# Fitting an antibody to a thioesterase surface

An asparagine sits in a loop of a thioesterase domain-containing protein from Aquisalinus, flanked by two acidic residues. That loop, the strand leading into it and a proline-bearing stretch near the N-terminus form the target site for the antibody Fv followed here. All structures and binding outcomes below are computed, not measured.

Target: MANSVPDLTPDALERIEKDIAGSGMSRWLNISATAENDGLSYRLGFAEGHIGNPVIRALHGGVISSFLESCARLELIARLSPGVHLRTTSVHTSYFRSSKAQDMLARISLQRVGRRFAFVEATGWQGEEDNVVARSAIGIRVIRSGEE

Starting binder: VH: QVQLQQSDAELVKPGASVKISCKASGYTFTKYNMHWAKQKPEQGLEWIGYIKLPDGTMKYNEKFKGKATLTADKSSSTAYMQLNSLTSEDSAVYFCKRTPFEHWGQGTTLTVSS VL: DIQMTQSPASLSVSVGETVTITCRASENIGRNLAWYQQKQGKSPQLLVYAADNLFDGVPSRFSGSGSGTQYSLKINSLQSEDFGSYYCQHPDSKTLTFGGGTRLEIK

A model of the two together, with the target as the first chain:
Amino acid sequence: MANSVPDLTPDALERIEKDIAGSGMSRWLNISATAENDGLSYRLGFAEGHIGNPVIRALHGGVISSFLESCARLELIARLSPGVHLRTTSVHTSYFRSSKAQDMLARISLQRVGRRFAFVEATGWQGEEDNVVARSAIGIRVIRSGEE
Amino acid sequence: QVQLQQSDAELVKPGASVKISCKASGYTFTKYNMHWAKQKPEQGLEWIGYIKLPDGTMKYNEKFKGKATLTADKSSSTAYMQLNSLTSEDSAVYFCKRTPFEHWGQGTTLTVSS
Amino acid sequence: DIQMTQSPASLSVSVGETVTITCRASENIGRNLAWYQQKQGKSPQLLVYAADNLFDGVPSRFSGSGSGTQYSLKINSLQSEDFGSYYCQHPDSKTLTFGGGTRLEIK
Repeated sequence: MANSVPDLTPDALERIEKDIAGSGMSRWLNISATAENDGLSYRLGFAEGHIGNPVIRALHGGVISSFLESCARLELIARLSPGVHLRTTSVHTSYFRSSKAQDMLARISLQRVGRRFAFVEATGWQGEEDNVVARSAIGIRVIRSGEE
Repeated sequence: QVQLQQSDAELVKPGASVKISCKASGYTFTKYNMHWAKQKPEQGLEWIGYIKLPDGTMKYNEKFKGKATLTADKSSSTAYMQLNSLTSEDSAVYFCKRTPFEHWGQGTTLTVSS
Repeated sequence: DIQMTQSPASLSVSVGETVTITCRASENIGRNLAWYQQKQGKSPQLLVYAADNLFDGVPSRFSGSGSGTQYSLKINSLQSEDFGSYYCQHPDSKTLTFGGGTRLEIK
């Protein structure tokens, strides 16, 4: 049970940064990653184009959901063999608080990583880590080179 | 190639202050946290604290609050640790360490002698 | 705060023997544990990460194991270059915690 999730590798951040650099979505979301003591942390760098509600200046819900989905994919890229292709099959996002016009941080919890499928939870917050703004449950199909 | 190059050994008198540097190369300095550790002769490693390089956030082991001050200069990719009010108990080898995983500085020997 | 209890503190052994060093965490650390070797006058060198992943270039006579609160480093068929100090280390989001160390000496 505890052994179903692949470990992070020492080169995880380099693999993440290469993927971010090659993705227009990641650049538009202004995603960056940093190595923490015990894993990876993801940041959405706020830009005015991310605003969904101009009256209260809240981030668009789709921006938040796309950010969390992108982080889930990046986490798997950091842990799986370089030859895999990832296809998101489901995203369910719960919103707990109005977001602010500022950066968002995220961390990823891998619930299950099988040969063909991964189930990932992404949590996004602003300010203190317990000030959770949104959480996504994300299903991802894992496709290896030479397979479907 | 990741390298953490620390400043040379220091010999100082009690009551003085010293600033130890750790210059990083071979990686993006602001993407990793920098930790510091103390090792007295023939003794184990003792964690001092860290600085997060993106924003400068710091955390100290309670034992070292007031003794150590951690800073960084992003433009030179250099982390610093200042040790204040030195006593003979501060004589040790001090290491910087990037997390996660394998990267340590070579160590800086501090000798506090009357 | 998580505490790491490492044992034994020191060990005298001969070349060719098999050695096991243990590290116990005060709470479940989820295999987030590394082992380092330190030769006298040198900085620590990574041997094992995430409990049982052998770092690149480390001889296969080293192996890590464990989960939850109990972890071990095993050295099969000890070589003369293996003498020195060994540390377990647990990182979390806020701190680094080192074990007290094990000094491995020639008998």

Numbering runs sequentially along each chain rather than following an antibody scheme. Binder residues are labelled heavy or light, and unlabelled residues belong to the target. Each variant is built on and compared with the reference, the best design so far.

## Around the Asn37 loop

Light Pro91Ser modifies CDR-L3, and the binder's predicted affinity rises. Proline rests against the target's Asn37, whereas serine hydrogen-bonds to that residue's backbone. Proline has no hydrogen-bond donor, so a small polar residue plausibly suits this backbone better. The variant becomes the reference.

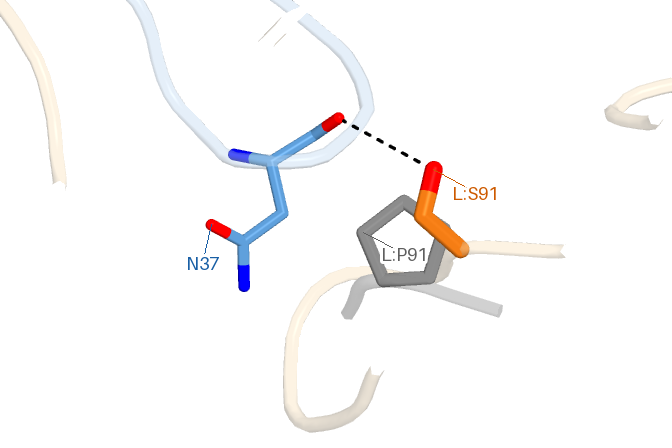
Light Pro91Ser beside Asn37, with the old side chain gray, the new one orange and the target blue. These views use one predicted model apiece and draw its polar contacts as dashes; some don't hold up in repeat predictions, and the text doesn't count them.

Once light Asp92Arg is made, the binder is expected to grip far more loosely than the reference. The aspartate has a backbone hydrogen bond with Asn37, but the arginine variant cannot be placed reliably on the target, so its contacts offer no explanation. Aspartate stays.

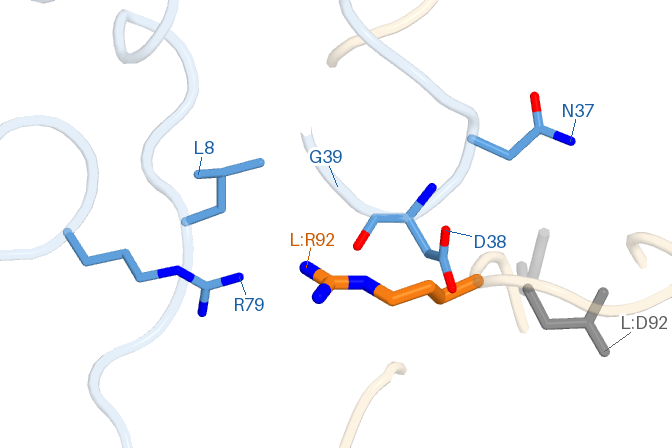
Light Asp92Arg laid onto the earlier pose, near Asn37, Asp38 and Arg79.

Carrying heavy Asn33Asp, the binder is predicted to bind much like the reference. This CDR-H1 position gives up a hydrogen bond to Asn37 and brings a negative charge close to Glu36. Other bonds to Asn37 disappear too, but heavy Thr99 gains packing and a hydrogen bond to the Ala35 backbone, which may compensate. The substitution is not kept.

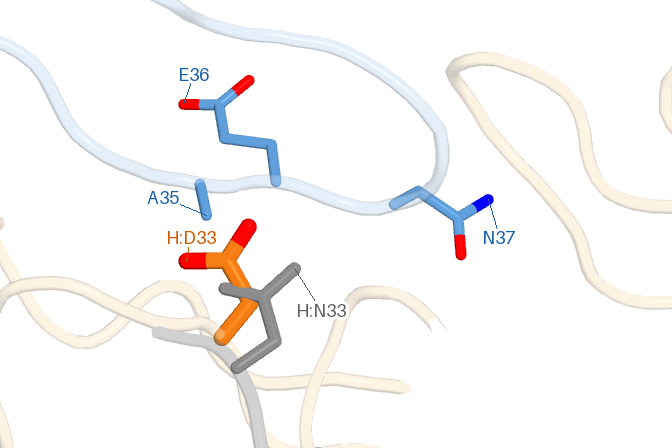
Heavy Asn33Asp with Ala35, Glu36 and Asn37.

## The helix, Pro10 and Glu36

Swap in heavy Lys31Tyr and predicted binding ends up weaker. Both residues make a backbone-to-backbone hydrogen bond from CDR-H1 to Ala35. Lysine also lies against Leu13 and forms a salt bridge with Glu17 on the target's helix, while tyrosine merely leans on Glu17. The ring seems a poor replacement for the charge pair, and lysine remains.

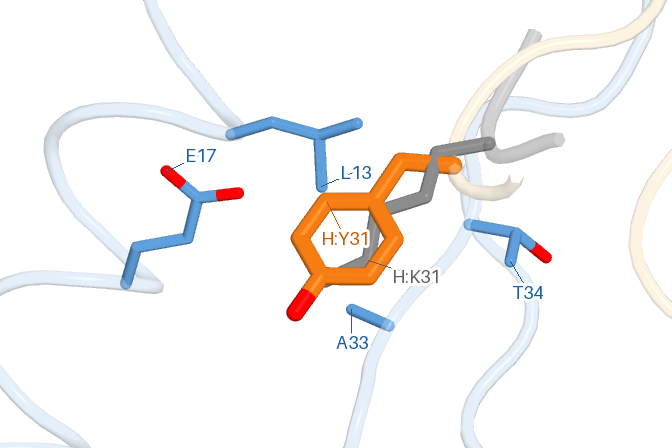
Heavy Lys31Tyr with Leu13, Glu17, Ala33 and Thr34.

Per the model, light Phe55Gln impairs recognition of the target. The CDR-L2 phenylalanine sits against Pro10, but glutamine finds no lasting partner. Light Tyr49 also loses Pro10, and light Arg31 loses its salt bridge to Asp7. Aromatic rings pair well with proline, so the phenylalanine, which is retained, may steady this whole side of the interface.

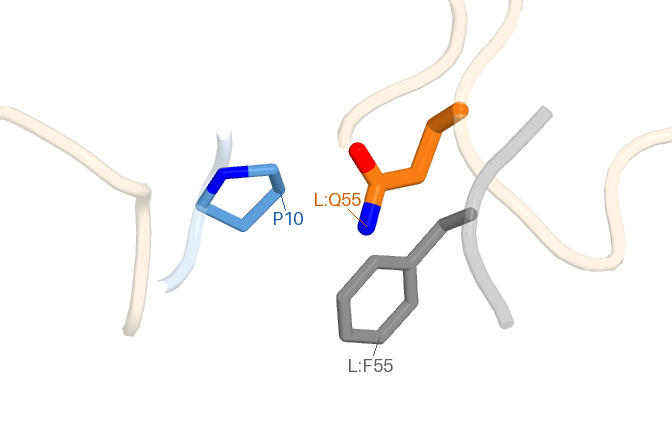
Light Phe55Gln beside Pro10.

With heavy Lys52Glu, the binder's computed grip is far worse. The CDR-H2 lysine forms a salt bridge with Glu36, whereas glutamate makes no consistent contact. The binder shifts, and light Tyr49 and light Phe55 both come off Pro10. Replacing attraction with repulsion is the likely cause, and the reference stands.

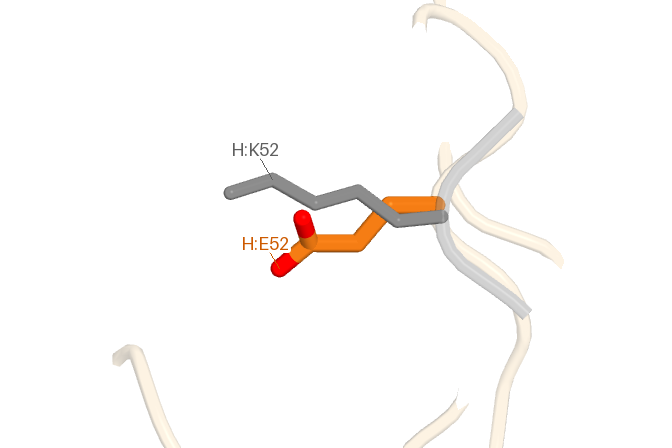
Heavy Lys52Glu, with the old binder laid onto the new pose.

## CDR-L3 beside Asp38

Light Ser93Gln lengthens a CDR-L3 side chain, and predicted affinity holds steady. Serine has backbone hydrogen bonds with Asn37 and Asp38. Glutamine keeps the first, drops the second and reaches across to touch Arg107. The exchange appears roughly even, so serine stays.

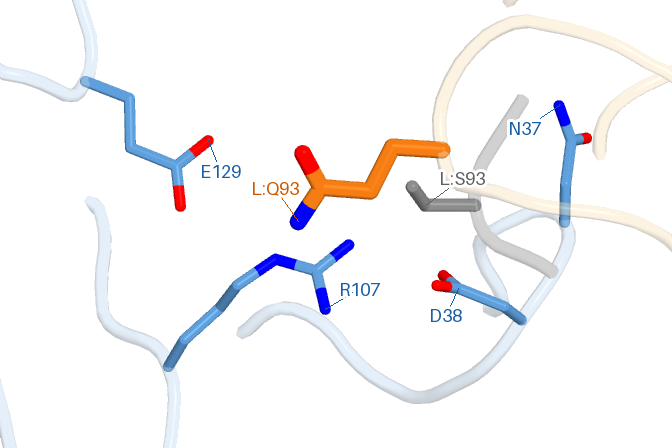
Light Ser93Gln with Asn37, Asp38, Arg107 and Glu129.

Once light Asp92His is made, the modelled hold on the target is far looser. As with arginine, no dependable bound arrangement emerges. A backbone bond like the aspartate's to Asn37 need not depend on the side chain, so perhaps the aspartate matters for the loop's shape or local charge. It is retained.

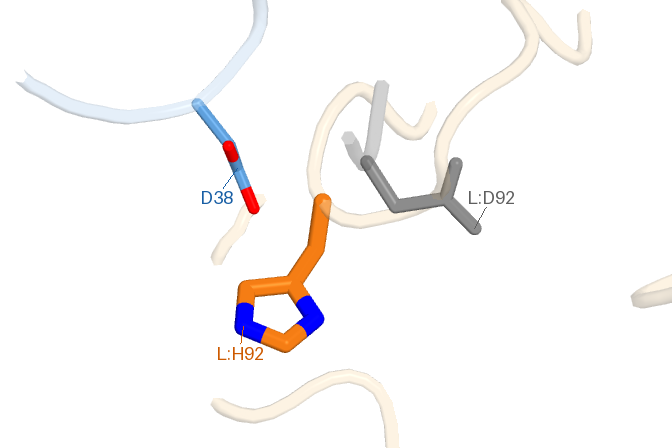
Light Asp92His laid onto the earlier pose, beside Asp38.

## CDR-H3 and the stretch from Asp7 to Pro10

Carrying heavy Phe101Trp, the binder is predicted to bind better than the reference. Phenylalanine touches Thr9 and Pro10, while tryptophan touches only Pro10. Elsewhere, heavy Asn33 gains a hydrogen bond to Glu36, and heavy Thr99 trades its bond to Asn37 for packing there and a bond to the Ala35 backbone. The larger ring may help by changing how its neighbours settle. This is the new reference.

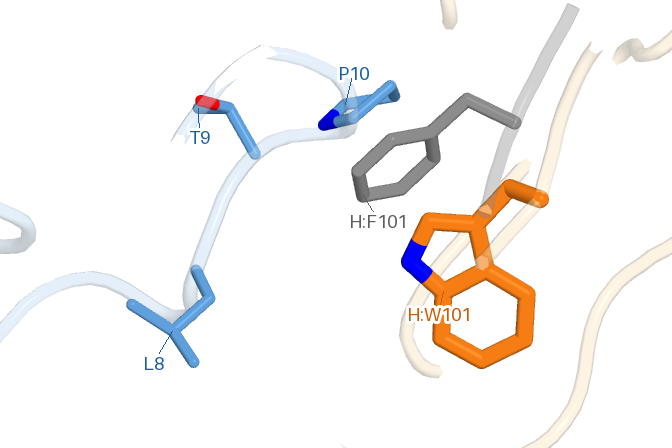
Heavy Phe101Trp with Leu8, Thr9 and Pro10.

Swap in heavy Thr99Arg and the design is expected to be a far weaker binder. Threonine bonds to the Ala35 backbone and fits against Glu36 and Asn37, while the arginine variant has no trustworthy placement. Despite the acidic residues nearby, there may be too little room for such a long side chain. Threonine stays.

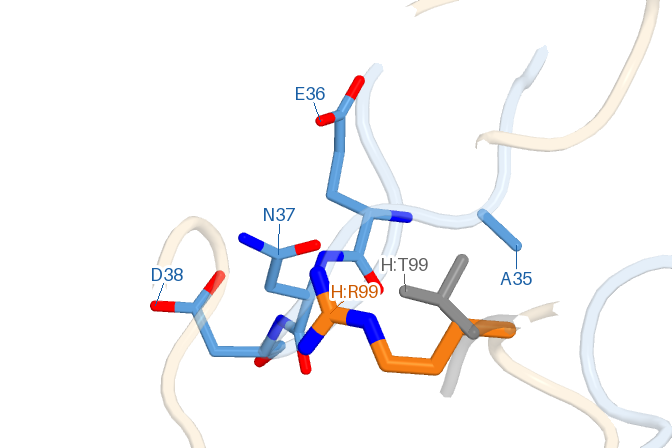
Heavy Thr99Arg laid onto the earlier pose, with Ala35, Glu36, Asn37 and Asp38.

According to the model, light Arg31Pro weakens recognition. The CDR-L1 arginine forms a salt bridge with Asp7, and proline still touches that residue but cannot pair with its charge. The missing bridge probably accounts for the decline, and the substitution is dropped.

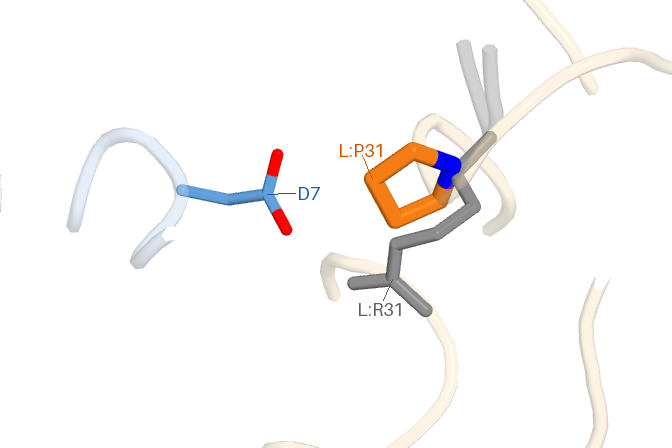
Light Arg31Pro beside Asp7.

With heavy Pro100Leu, the binder's predicted grip improves. Proline only grazes Pro10, Ala35, Glu36 and Asn37. Leucine settles against both Pro10 and Ala35, bridging the two halves of the site, and heavy Trp101 now reaches Leu8 and Thr9 as well. The longer nonpolar side chain seems to fill space that proline leaves open. This variant becomes the reference.

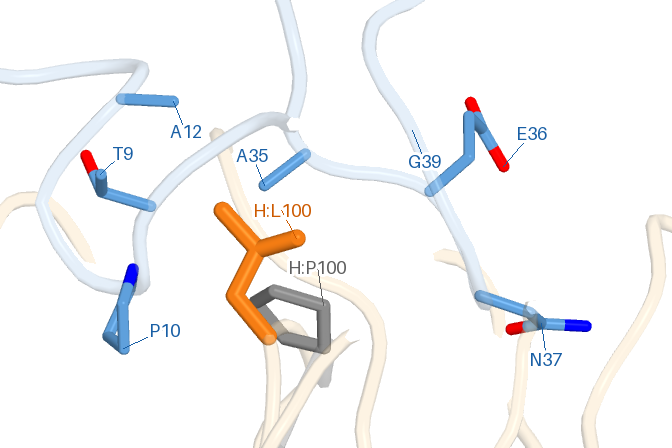
Heavy Pro100Leu among target residues including Pro10, Ala35, Glu36 and Asn37.

Heavy Leu100Glu puts a charge at the same position, and computed affinity falls sharply. Glutamate keeps the contact with Ala35 but loses Pro10, and heavy Trp101 lets go of Leu8 and Thr9. Length alone is apparently not enough, since a carboxylate is costly to bury between nonpolar residues. Leucine is kept.

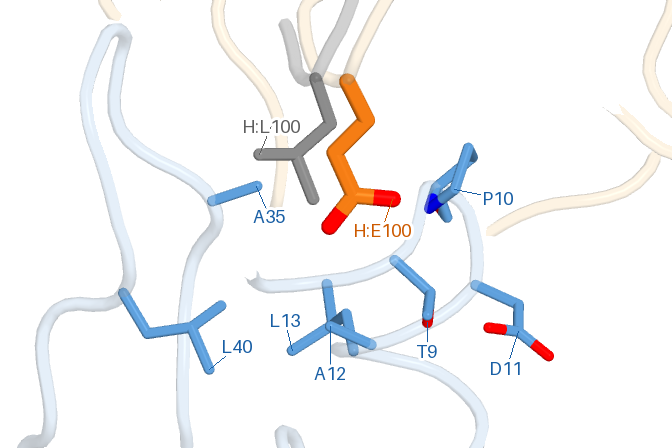
Heavy Leu100Glu among target residues including Pro10, Leu13, Ala35 and Leu40.

## The light chain's side of the interface

Once light Ser93Arg is made, the binder is expected to hold on about as tightly as the reference. Arginine preserves serine's backbone bond with Asn37, adds one with Asp38 and forms a salt bridge with Glu129. It also presses against the like-charged Arg107, which may cancel the benefit. Serine again stays.

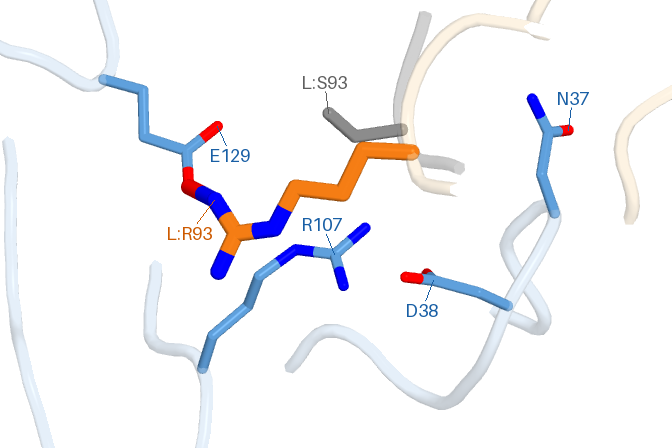
Light Ser93Arg with Asn37, Asp38, Arg107 and Glu129.

Carrying light Asp92His, now alongside the altered CDR-H3, the binder is predicted to bind worse than the reference. Aspartate brushes Asn37 and Asp38, and histidine brushes only Asp38. However, heavy Asn33, heavy Tyr50 and light Ser91 each lose a contact with Asn37. That fits an indirect, supporting role for the aspartate, which remains.

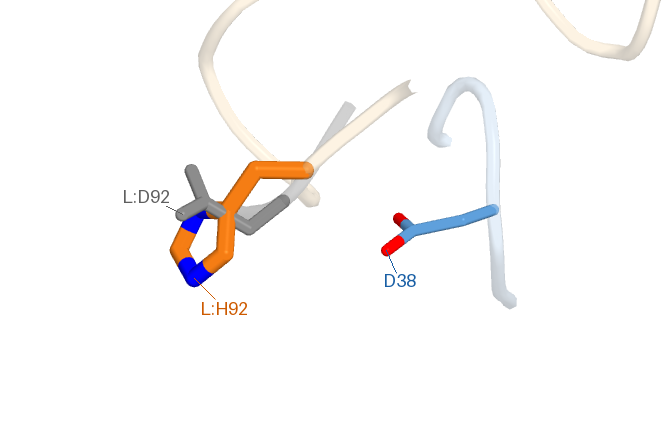
Light Asp92His beside Asp38.

Swap in light Asp52Val and modelled binding ends up about level with the reference. The CDR-L2 aspartate lies near the like-charged Asp7, while valine hardly reaches it. Removing the apparent repulsion brings no clear benefit, perhaps because it is mild to begin with. The reference is unchanged.

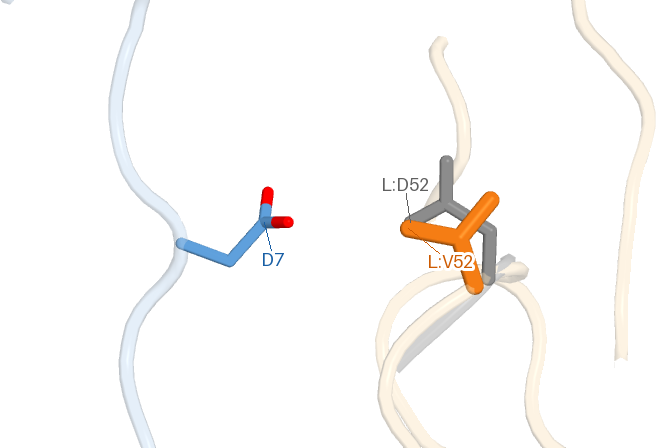
Light Asp52Val beside Asp7.

## The interface as a whole

The best design combines light Pro91Ser with heavy Pro100Leu/Phe101Trp, and is predicted to bind far better than the starting binder, with a confidently modelled interface.

Final binder: VH: QVQLQQSDAELVKPGASVKISCKASGYTFTKYNMHWAKQKPEQGLEWIGYIKLPDGTMKYNEKFKGKATLTADKSSSTAYMQLNSLTSEDSAVYFCKRTLWEHWGQGTTLTVSS VL: DIQMTQSPASLSVSVGETVTITCRASENIGRNLAWYQQKQGKSPQLLVYAADNLFDGVPSRFSGSGSGTQYSLKINSLQSEDFGSYYCQHSDSKTLTFGGGTRLEIK

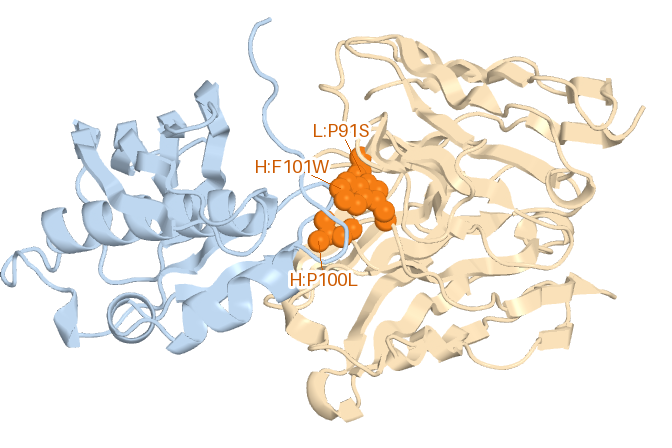
The final complex, with the target pale blue, the binder pale orange and the side chains that differ from the start as orange spheres.

The predictions favor nonpolar side chains around the target's Pro10: leucine at heavy 100 to span the gap to Ala35, tryptophan at heavy 101 and phenylalanine at light 55. Along Ala35 to Asn37, they favor small residues that hydrogen-bond to the backbone, namely threonine at heavy 99 and serine at light 91. They also favor a positive partner for three acidic residues, pairing heavy Lys31 with Glu17, heavy Lys52 with Glu36 and light Arg31 with Asp7.

Heavy 33, light 52 and light 93 tolerate the substitutions tried, without predicted gain. The changes the predictions warn against are breaking those salt bridges, putting polar or charged groups at light 55 or heavy 100, crowding heavy 99, and replacing light Asp92, however modest its direct contact looks.